# Fitting an antibody to a Rhizobium DUF2274 protein

The antibody Fv covers a largely helical surface on a DUF2274 domain-containing protein from Rhizobium. A hydrophobic patch lies among charged side chains, with proline-containing loops alongside.

Target: MFSDQGKGPPPKGPMDPELLEIIYKNVEMVHKAARLKTPPHKLAVIAAEMYNELLGRVVDVRDRAIVEAVIPILGNELRKRLLEATSEPGSGKRSAS

Starting antibody: VH: EVQLQESGPSLVKPSQTLSLTCSVTGDSISSGFWSWIRKFPGNKLEYMGYILYGGSTTYHPSLKSRISITRDTSKNQYYLQLNSVTTEDTATYYCAREEDYYWGQGTSVTVSS VL: DIVLTQSPATLSVTPGDSVSLSCRASQSVNNYLHWYQQKSHESPRLLIKYISESVSGIPSRFSGSGSGTDFTLSINSVETEDFGMYFCQQGYSSPMTFGGGTKLEIK

Backbone model:
Amino acid sequence: MFSDQGKGPPPKGPMDPELLEIIYKNVEMVHKAARLKTPPHKLAVIAAEMYNELLGRVVDVRDRAIVEAVIPILGNELRKRLLEATSEPGSGKRSAS
Amino acid sequence: EVQLQESGPSLVKPSQTLSLTCSVTGDSISSGFWSWIRKFPGNKLEYMGYILYGGSTTYHPSLKSRISITRDTSKNQYYLQLNSVTTEDTATYYCAREEDYYWGQGTSVTVSS
Amino acid sequence: DIVLTQSPATLSVTPGDSVSLSCRASQSVNNYLHWYQQKSHESPRLLIKYISESVSGIPSRFSGSGSGTDFTLSINSVETEDFGMYFCQQGYSSPMTFGGGTKLEIK
């Protein structure tokens, strides 16, 4: 069981820079596909969230095969979250400004 | 249409905690970036921080030791808590959605004895 | 922090005049430069996003230009409802910051 009460990302060993870059690119591509111009400082926060979510789903993030299978799943979950935001208002569809 | 409405006390004594609520309708706070911004006397605007759809927060460095932004997705509300206020925290406080550029109407907070 | 310097601090004009408001950034903000209007007793309203992109519901007399560190908001033929405060804002680097504002007032 991971322990993470009230703090930022739990200390699970050193952060893998190559893994973080892969996650960042995934987050960036999902935002581009949703036609968002999200600036790098926000993409970094979202990537950190996805990295921590990956840590919660995978026993060993050094297992490249598992990581490569899970990242697209997390990306698809992010994509769905962005679509839910555009459809939640009571009229069914939210108009973009 | 998205609407944001600030609520909370208009007067807070020095050293107390300022607590404000932003109530959101027309959109879910589970998406996007939801921020607190304040306008000081003299028309200076300051981004205080934001909470993003995964729950992570980012705070202005000068406020980091005494600010907390939290949310309740079931009520579609997010909150500002600013500890140990001084008269320099007297301002109009706004909640806002960054990506769609929607702002609440603002709530005036005076910090005085 | 990226400092945004707006000039002039106050601009007095007659309705019908065309004006330009300046915003200079202390370092590049890429294209993450936006303009807001705030009238007395109102919330800020977005006028222009990403330097020059139009915003739905904003009159076409408002336009933006510039690049990198030097930006301009132009108002062609000022109308009486345009008087108030104007702020530039950068979203490129944390903390996100606003300029000090330009007050547009009737001459």

All structures and binding outcomes here are computed predictions, not measurements. HC and LC mark the antibody's heavy and light chains, and unprefixed residues belong to the target. Numbering is sequential along each chain. Each mutant is made from, and compared with, the best design so far, called the template.

## The central helix and its flanks

The mutant HC L52->A/Y53->L is a better predicted binder and becomes the template. In CDR-H2, alanine gives up most of leucine's packing against V45, I46 and E49. HC L53 still meets I46 and R81, but lacks tyrosine's contact with L78 and hydrogen bond to H31. Smaller side chains may let the loop settle more comfortably, though neither edit is tested alone.

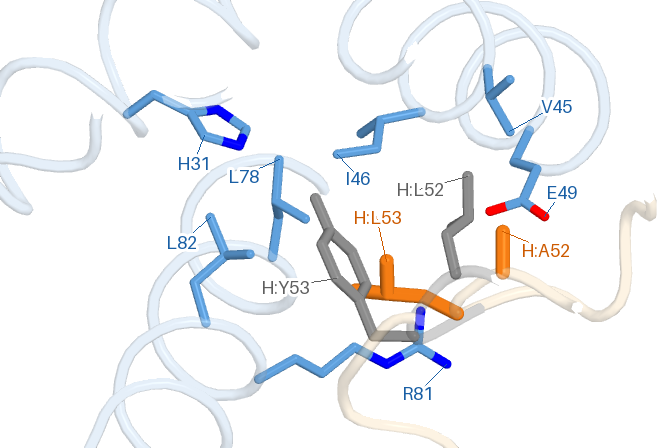
HC L52->A/Y53->L near V45, I46, E49 and R81, with old side chains gray, new ones orange and target residues blue. The close-ups each come from a single predicted structure, whose polar contacts are dashed; only those that persist from model to model count as bonds in the text.

HC S56->N/LC Y92->P gives a far poorer predicted binder, with no reliable pose. HC S56 hydrogen-bonds to E49 through both backbone and side chain, while LC Y92 only grazes P39 and H41. Asparagine may fit E49 badly, or proline may distort CDR-L3.

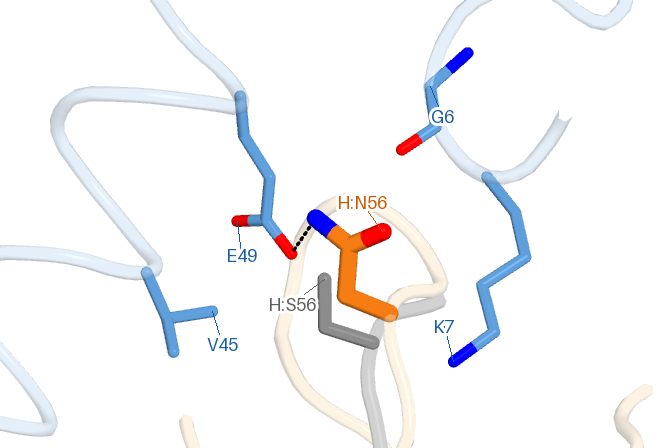
HC S56->N beside V45 and E49.

With HC R97->K/LC Y50->R, predicted binding is about the same, and the template stays. Lysine loses arginine's hydrogen bond to the A85 backbone, and LC R50 brings positive charge near K37. New packing against K42 and V45 in a shifted pose may compensate.

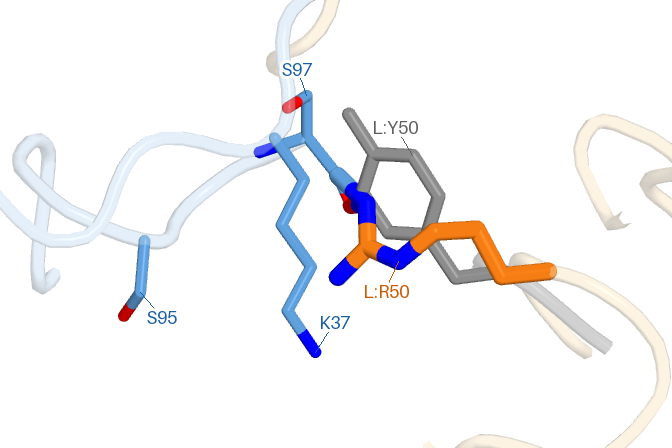
LC Y50->R beside K37.

HC S31->L/HC E98->S/LC E53->N is a far poorer predicted binder and cannot be placed confidently. HC S31 makes little contact, but HC E98 and LC E53 form salt bridges with K42 and K37, respectively. Removing both acids is a plausible cause.

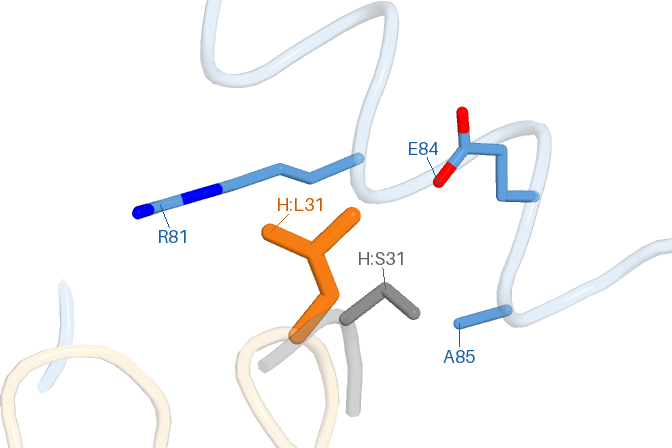
HC S31->L, laid onto the template's pose, near R81, E84 and A85.

HC G54->Y/HC R97->M/LC S56->G leaves predicted binding essentially unchanged and is not kept. Tyrosine adds packing against E49, E53 and R81 and a hydrogen bond to R81, while methionine loses the hold on A85. LC position 56 stays out of contact. More contacts need not mean a better design.

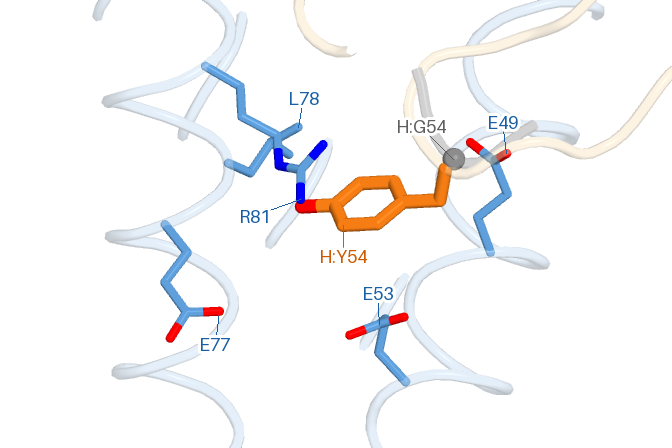
HC G54->Y among E49, E53 and R81.

The mutant HC E98->M/LC Y32->F/LC S93->N is a far poorer predicted binder, lacking a dependable pose. It removes the acid that pairs with K42 and the tyrosine hydroxyl available to the K37 backbone. Either loss could matter, whereas LC S93 only brushes H41.

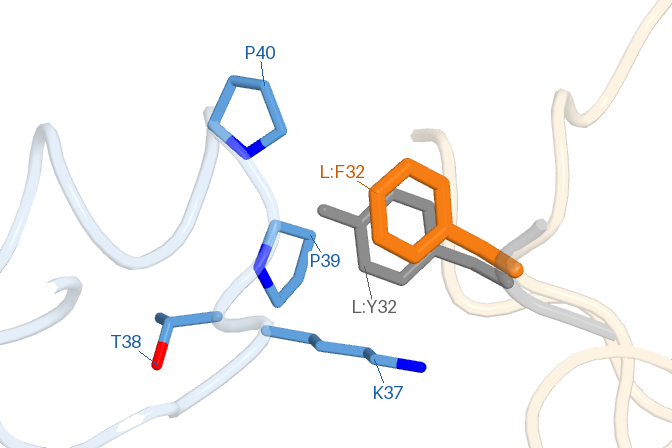
LC Y32->F, laid onto the template's pose, along K37, T38, P39 and P40.

HC S30->D/R97->L/D100->E makes no appreciable difference to predicted binding, so the template stands. The edited CDR-H3 residues let go of A85, while HC Y101 reaches E88 and P89 and HC Y102 bonds to the E88 backbone. One set of contacts seems to replace another.

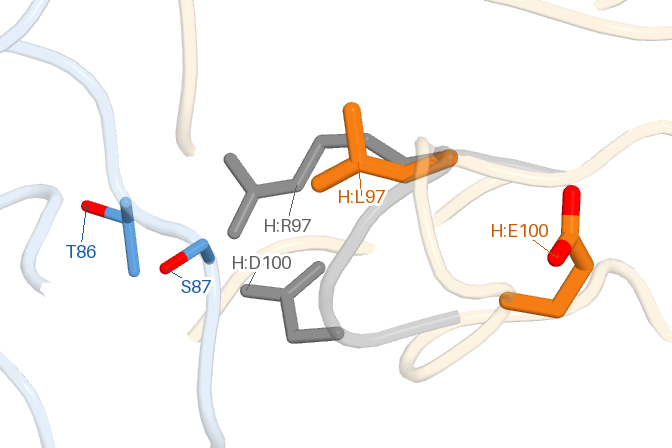
HC R97->L/D100->E near T86 and S87, with the template laid onto the new pose.

HC G54->Y/LC S93->N is neither a better nor a poorer predicted binder and is set aside. Tyrosine again lies against E49, E53 and R81, and asparagine skims H41 as serine does. This tolerance suggests that LC S93->N is not the main cause of the earlier loss of pose.

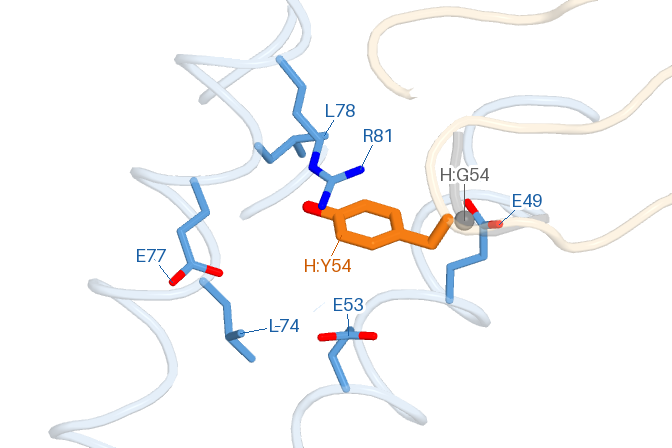
HC G54->Y near E49, E53, E77 and R81.

HC A52->K/HC S56->T/LC N31->S yields a far poorer predicted binder with no convincing pose. Lysine may crowd V45, and threonine's extra methyl may disturb the hydrogen bonds to E49. LC N31 has little contact with K37 to lose.

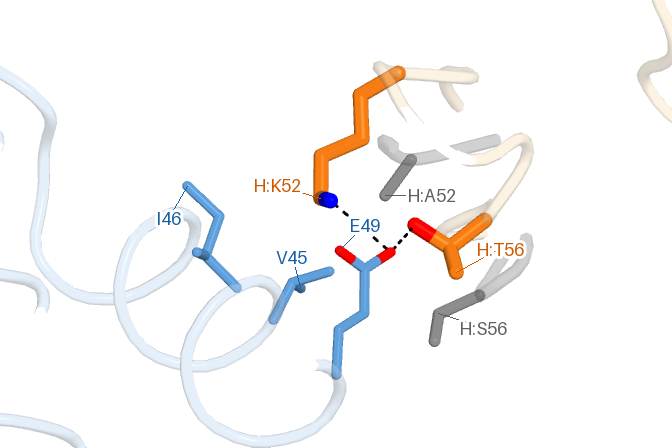
HC A52->K/S56->T facing V45, I46 and E49.

## The loop leading into H41 and K42

HC D27->P/HC G54->R/LC Y32->A is a poorer predicted binder. Proline removes an acid near E84, and arginine forms salt bridges with E53 and E77 but approaches the like charges of R57 and R81. Alanine abandons tyrosine's packing from K37 through P40, a loss that may outweigh the gains.

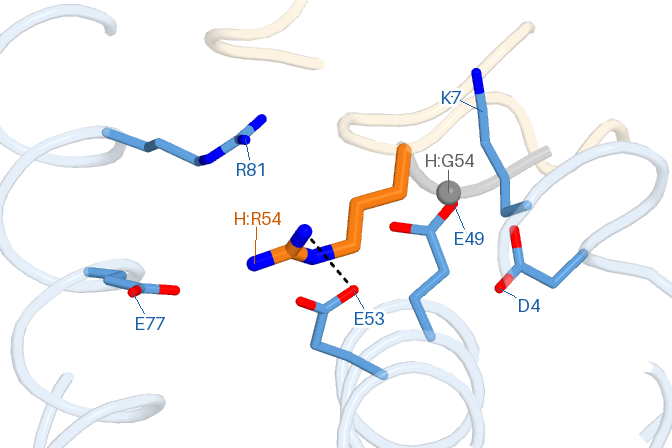
HC G54->R among E49, E53, E77 and R81.

HC S30->T/LC G91->E produces a better predicted binder, and both edits join the template. LC E91 keeps the backbone hydrogen bond to H41, rests against P39 and adds a salt bridge with K42. HC position 30 still only grazes R81, making glutamate the likelier contributor, though it is not tested alone.

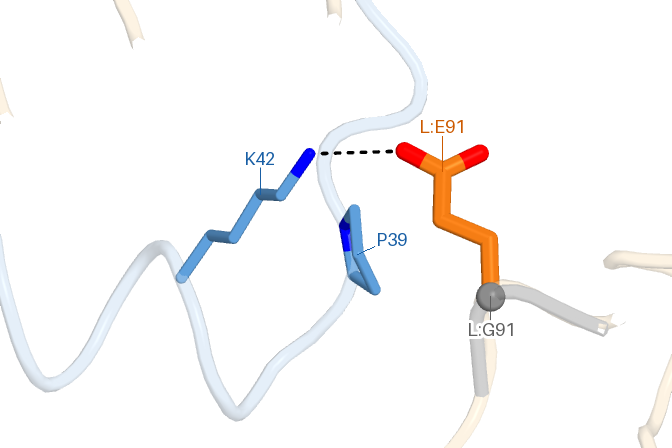
LC G91->E beside P39 and K42, with the earlier template laid onto the new pose.

The mutant HC D100->E/LC Y32->L is a poorer predicted binder. Glutamate gains a salt bridge with R94, and leucine still meets P39 but cannot hydrogen-bond to the K37 backbone. HC R97 also slips off A85. The new bridge apparently does not offset the other changes.

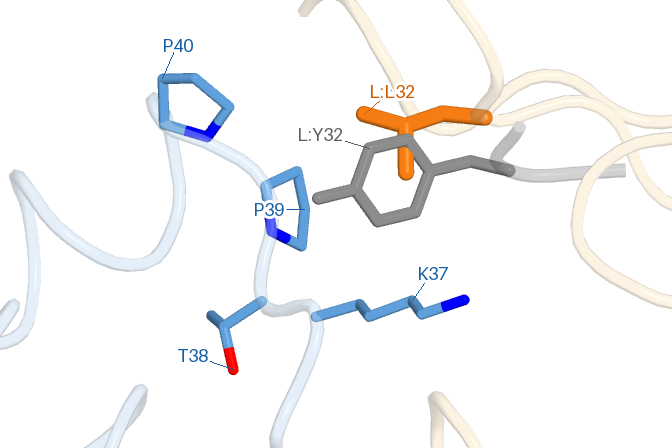
LC Y32->L beside K37, T38, P39 and P40.

HC W34->R/HC Y101->W/LC Y92->N is a better predicted binder and becomes the template. HC R34 has no stable target contact, HC W101 just reaches K42, and LC N92 brushes H41. As the pose shifts, HC E99 meets L36, while LC Y32 loses its bond to K37. These contacts do not explain the improvement.

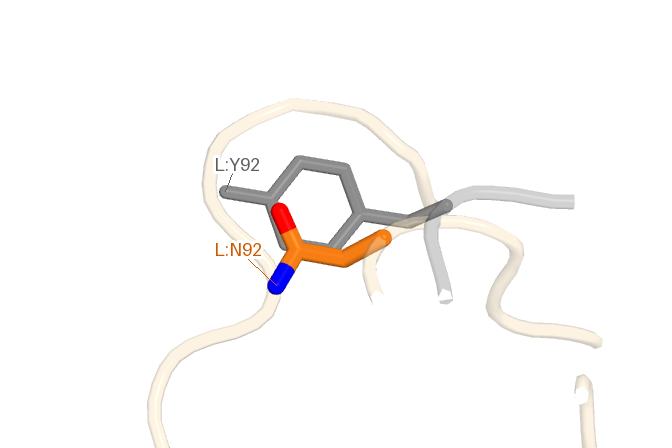
LC Y92->N, with no target residue close enough to draw.

## The helical face around I46, E49 and R81

HC S31->T/F33->M/S56->P makes a far poorer predicted binder. Threonine gains packing against A85, and methionine retains phenylalanine's contacts with K42, V45 and I46. Proline, having neither a hydroxyl nor a backbone NH, loses serine's hydrogen bonds to E49, and the bond from HC G55 goes too. That broken network is the likeliest explanation.

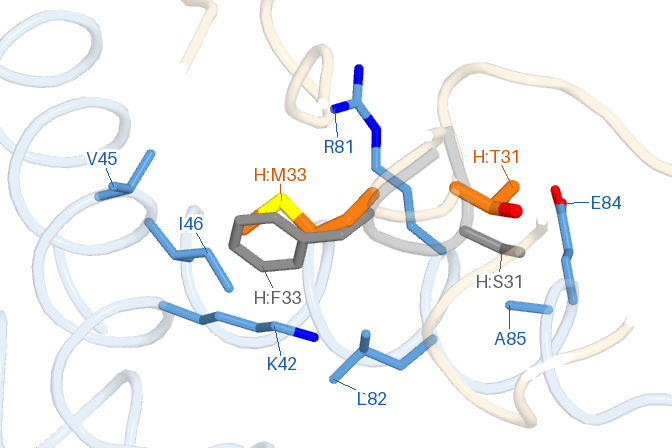
HC S31->T/F33->M near K42, V45, I46 and A85.

With HC F33->Y/HC S56->K/LC E91->R, the antibody is a far poorer predicted binder and its placement is uncertain. Each edit is suspect: tyrosine brings a hydroxyl to the hydrophobic patch, lysine replaces the compact serine at E49, and arginine reverses the charge facing K42.

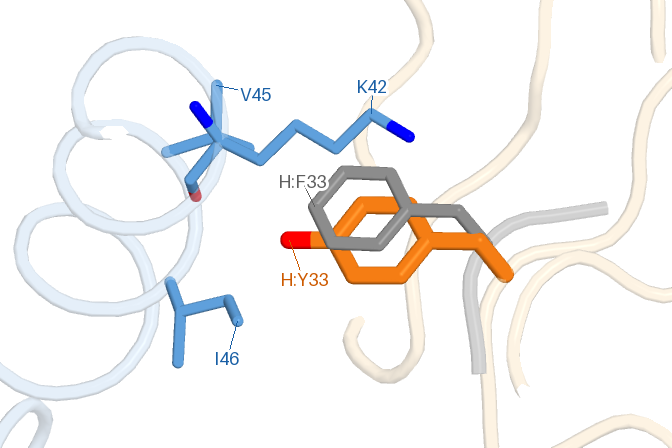
HC F33->Y, laid onto the template's pose, beside K42, V45 and I46.

HC G54->W/HC E99->T/LC M96->L gives a better predicted binder and is carried forward. Tryptophan keeps the backbone bond to E49 and spreads across E49, M50, E53, E77, L78 and R81. HC T99 loosens contact with L36, LC L96 with H41 and K42, and LC E91 loses its salt bridge. Reaching hydrophobic M50 and L78 may distinguish tryptophan from the earlier tyrosine and arginine, although the accompanying edits and templates differ.

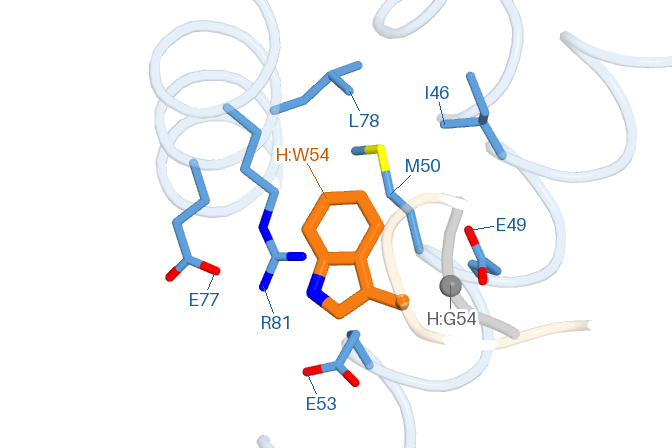
HC G54->W among E49, M50, E53, E77, L78 and R81.

HC S28->N/HC Y50->K/LC Y32->T is a far poorer predicted binder, with no trustworthy pose. In the template, HC S28 touches E84, HC Y50 lies against K42 and V45, and LC Y32 covers P39 and P40. Losing both rings while placing positive charge near K42 probably undermines the fit.

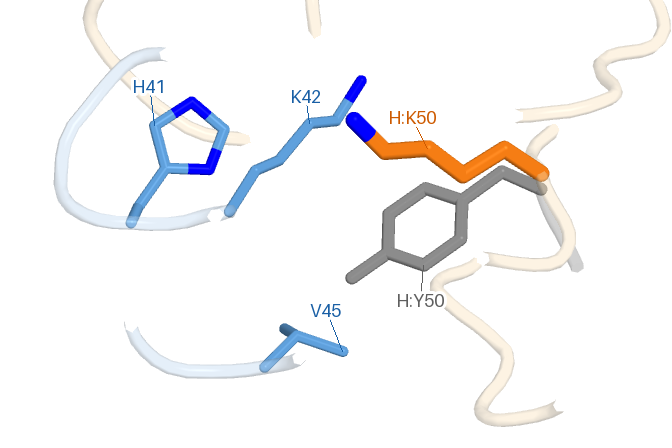
HC Y50->K, laid onto the template's pose, near H41, K42 and V45.

The mutant HC D27->R/S56->P is a far poorer predicted binder. HC position 27 only skims E84 and A85 with either charge. Proline again forfeits the hydrogen bonds to E49, and HC W54 loses contact with M50, pointing to CDR-H2 as the source of the decline.

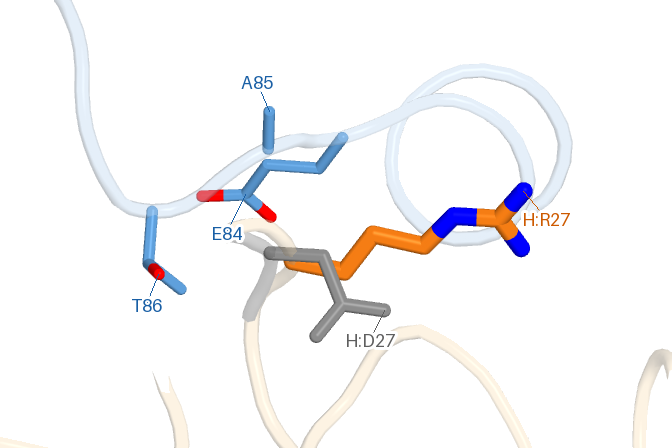
HC D27->R near E84, A85 and T86, with the template laid onto the new pose.

## The whole interface

The best design carries HC S30->T/W34->R/L52->A/Y53->L/G54->W/E99->T/Y101->W and LC G91->E/Y92->N/M96->L. It is a far better predicted binder than the starting antibody, with a confidently modelled interface.

Final antibody: VH: EVQLQESGPSLVKPSQTLSLTCSVTGDSITSGFRSWIRKFPGNKLEYMGYIALWGSTTYHPSLKSRISITRDTSKNQYYLQLNSVTTEDTATYYCARETDWYWGQGTSVTVSS VL: DIVLTQSPATLSVTPGDSVSLSCRASQSVNNYLHWYQQKSHESPRLLIKYISESVSGIPSRFSGSGSGTDFTLSINSVETEDFGMYFCQQENSSPLTFGGGTKLEIK

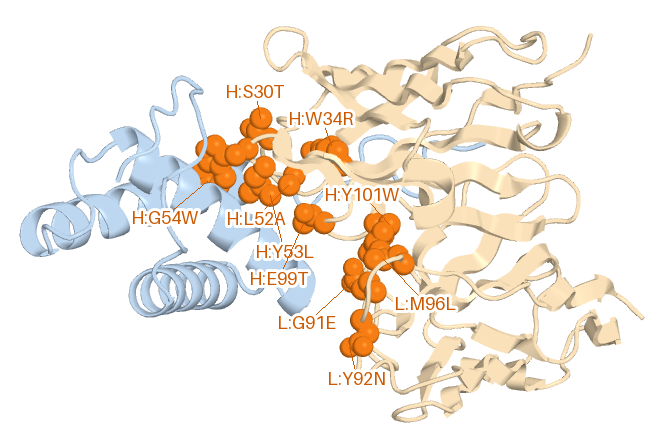
The final complex, with the target pale blue, the antibody pale orange and side chains that differ from the start as orange spheres.

The predictions favor a CDR-H2 that holds E49 through the backbones of HC positions 54 to 56 and the hydroxyl of HC S56. Every mutant replacing that serine fares far worse, though each carries other edits too. Around this anchor, they favor a small residue at HC 52, leucine at HC 53 against I46, and tryptophan at HC 54 reaching M50 and L78.

Aromatic rings appear to suit HC 33 and HC 50, over K42 and V45, and LC 32, against P39 and P40. Acids at HC 98 and LC 53 pair with K42 and K37, while LC E91 contacts P39 and H41. The results argue against proline at HC 56, removing those acids, shrinking LC Y32, or placing positive charge opposite K42.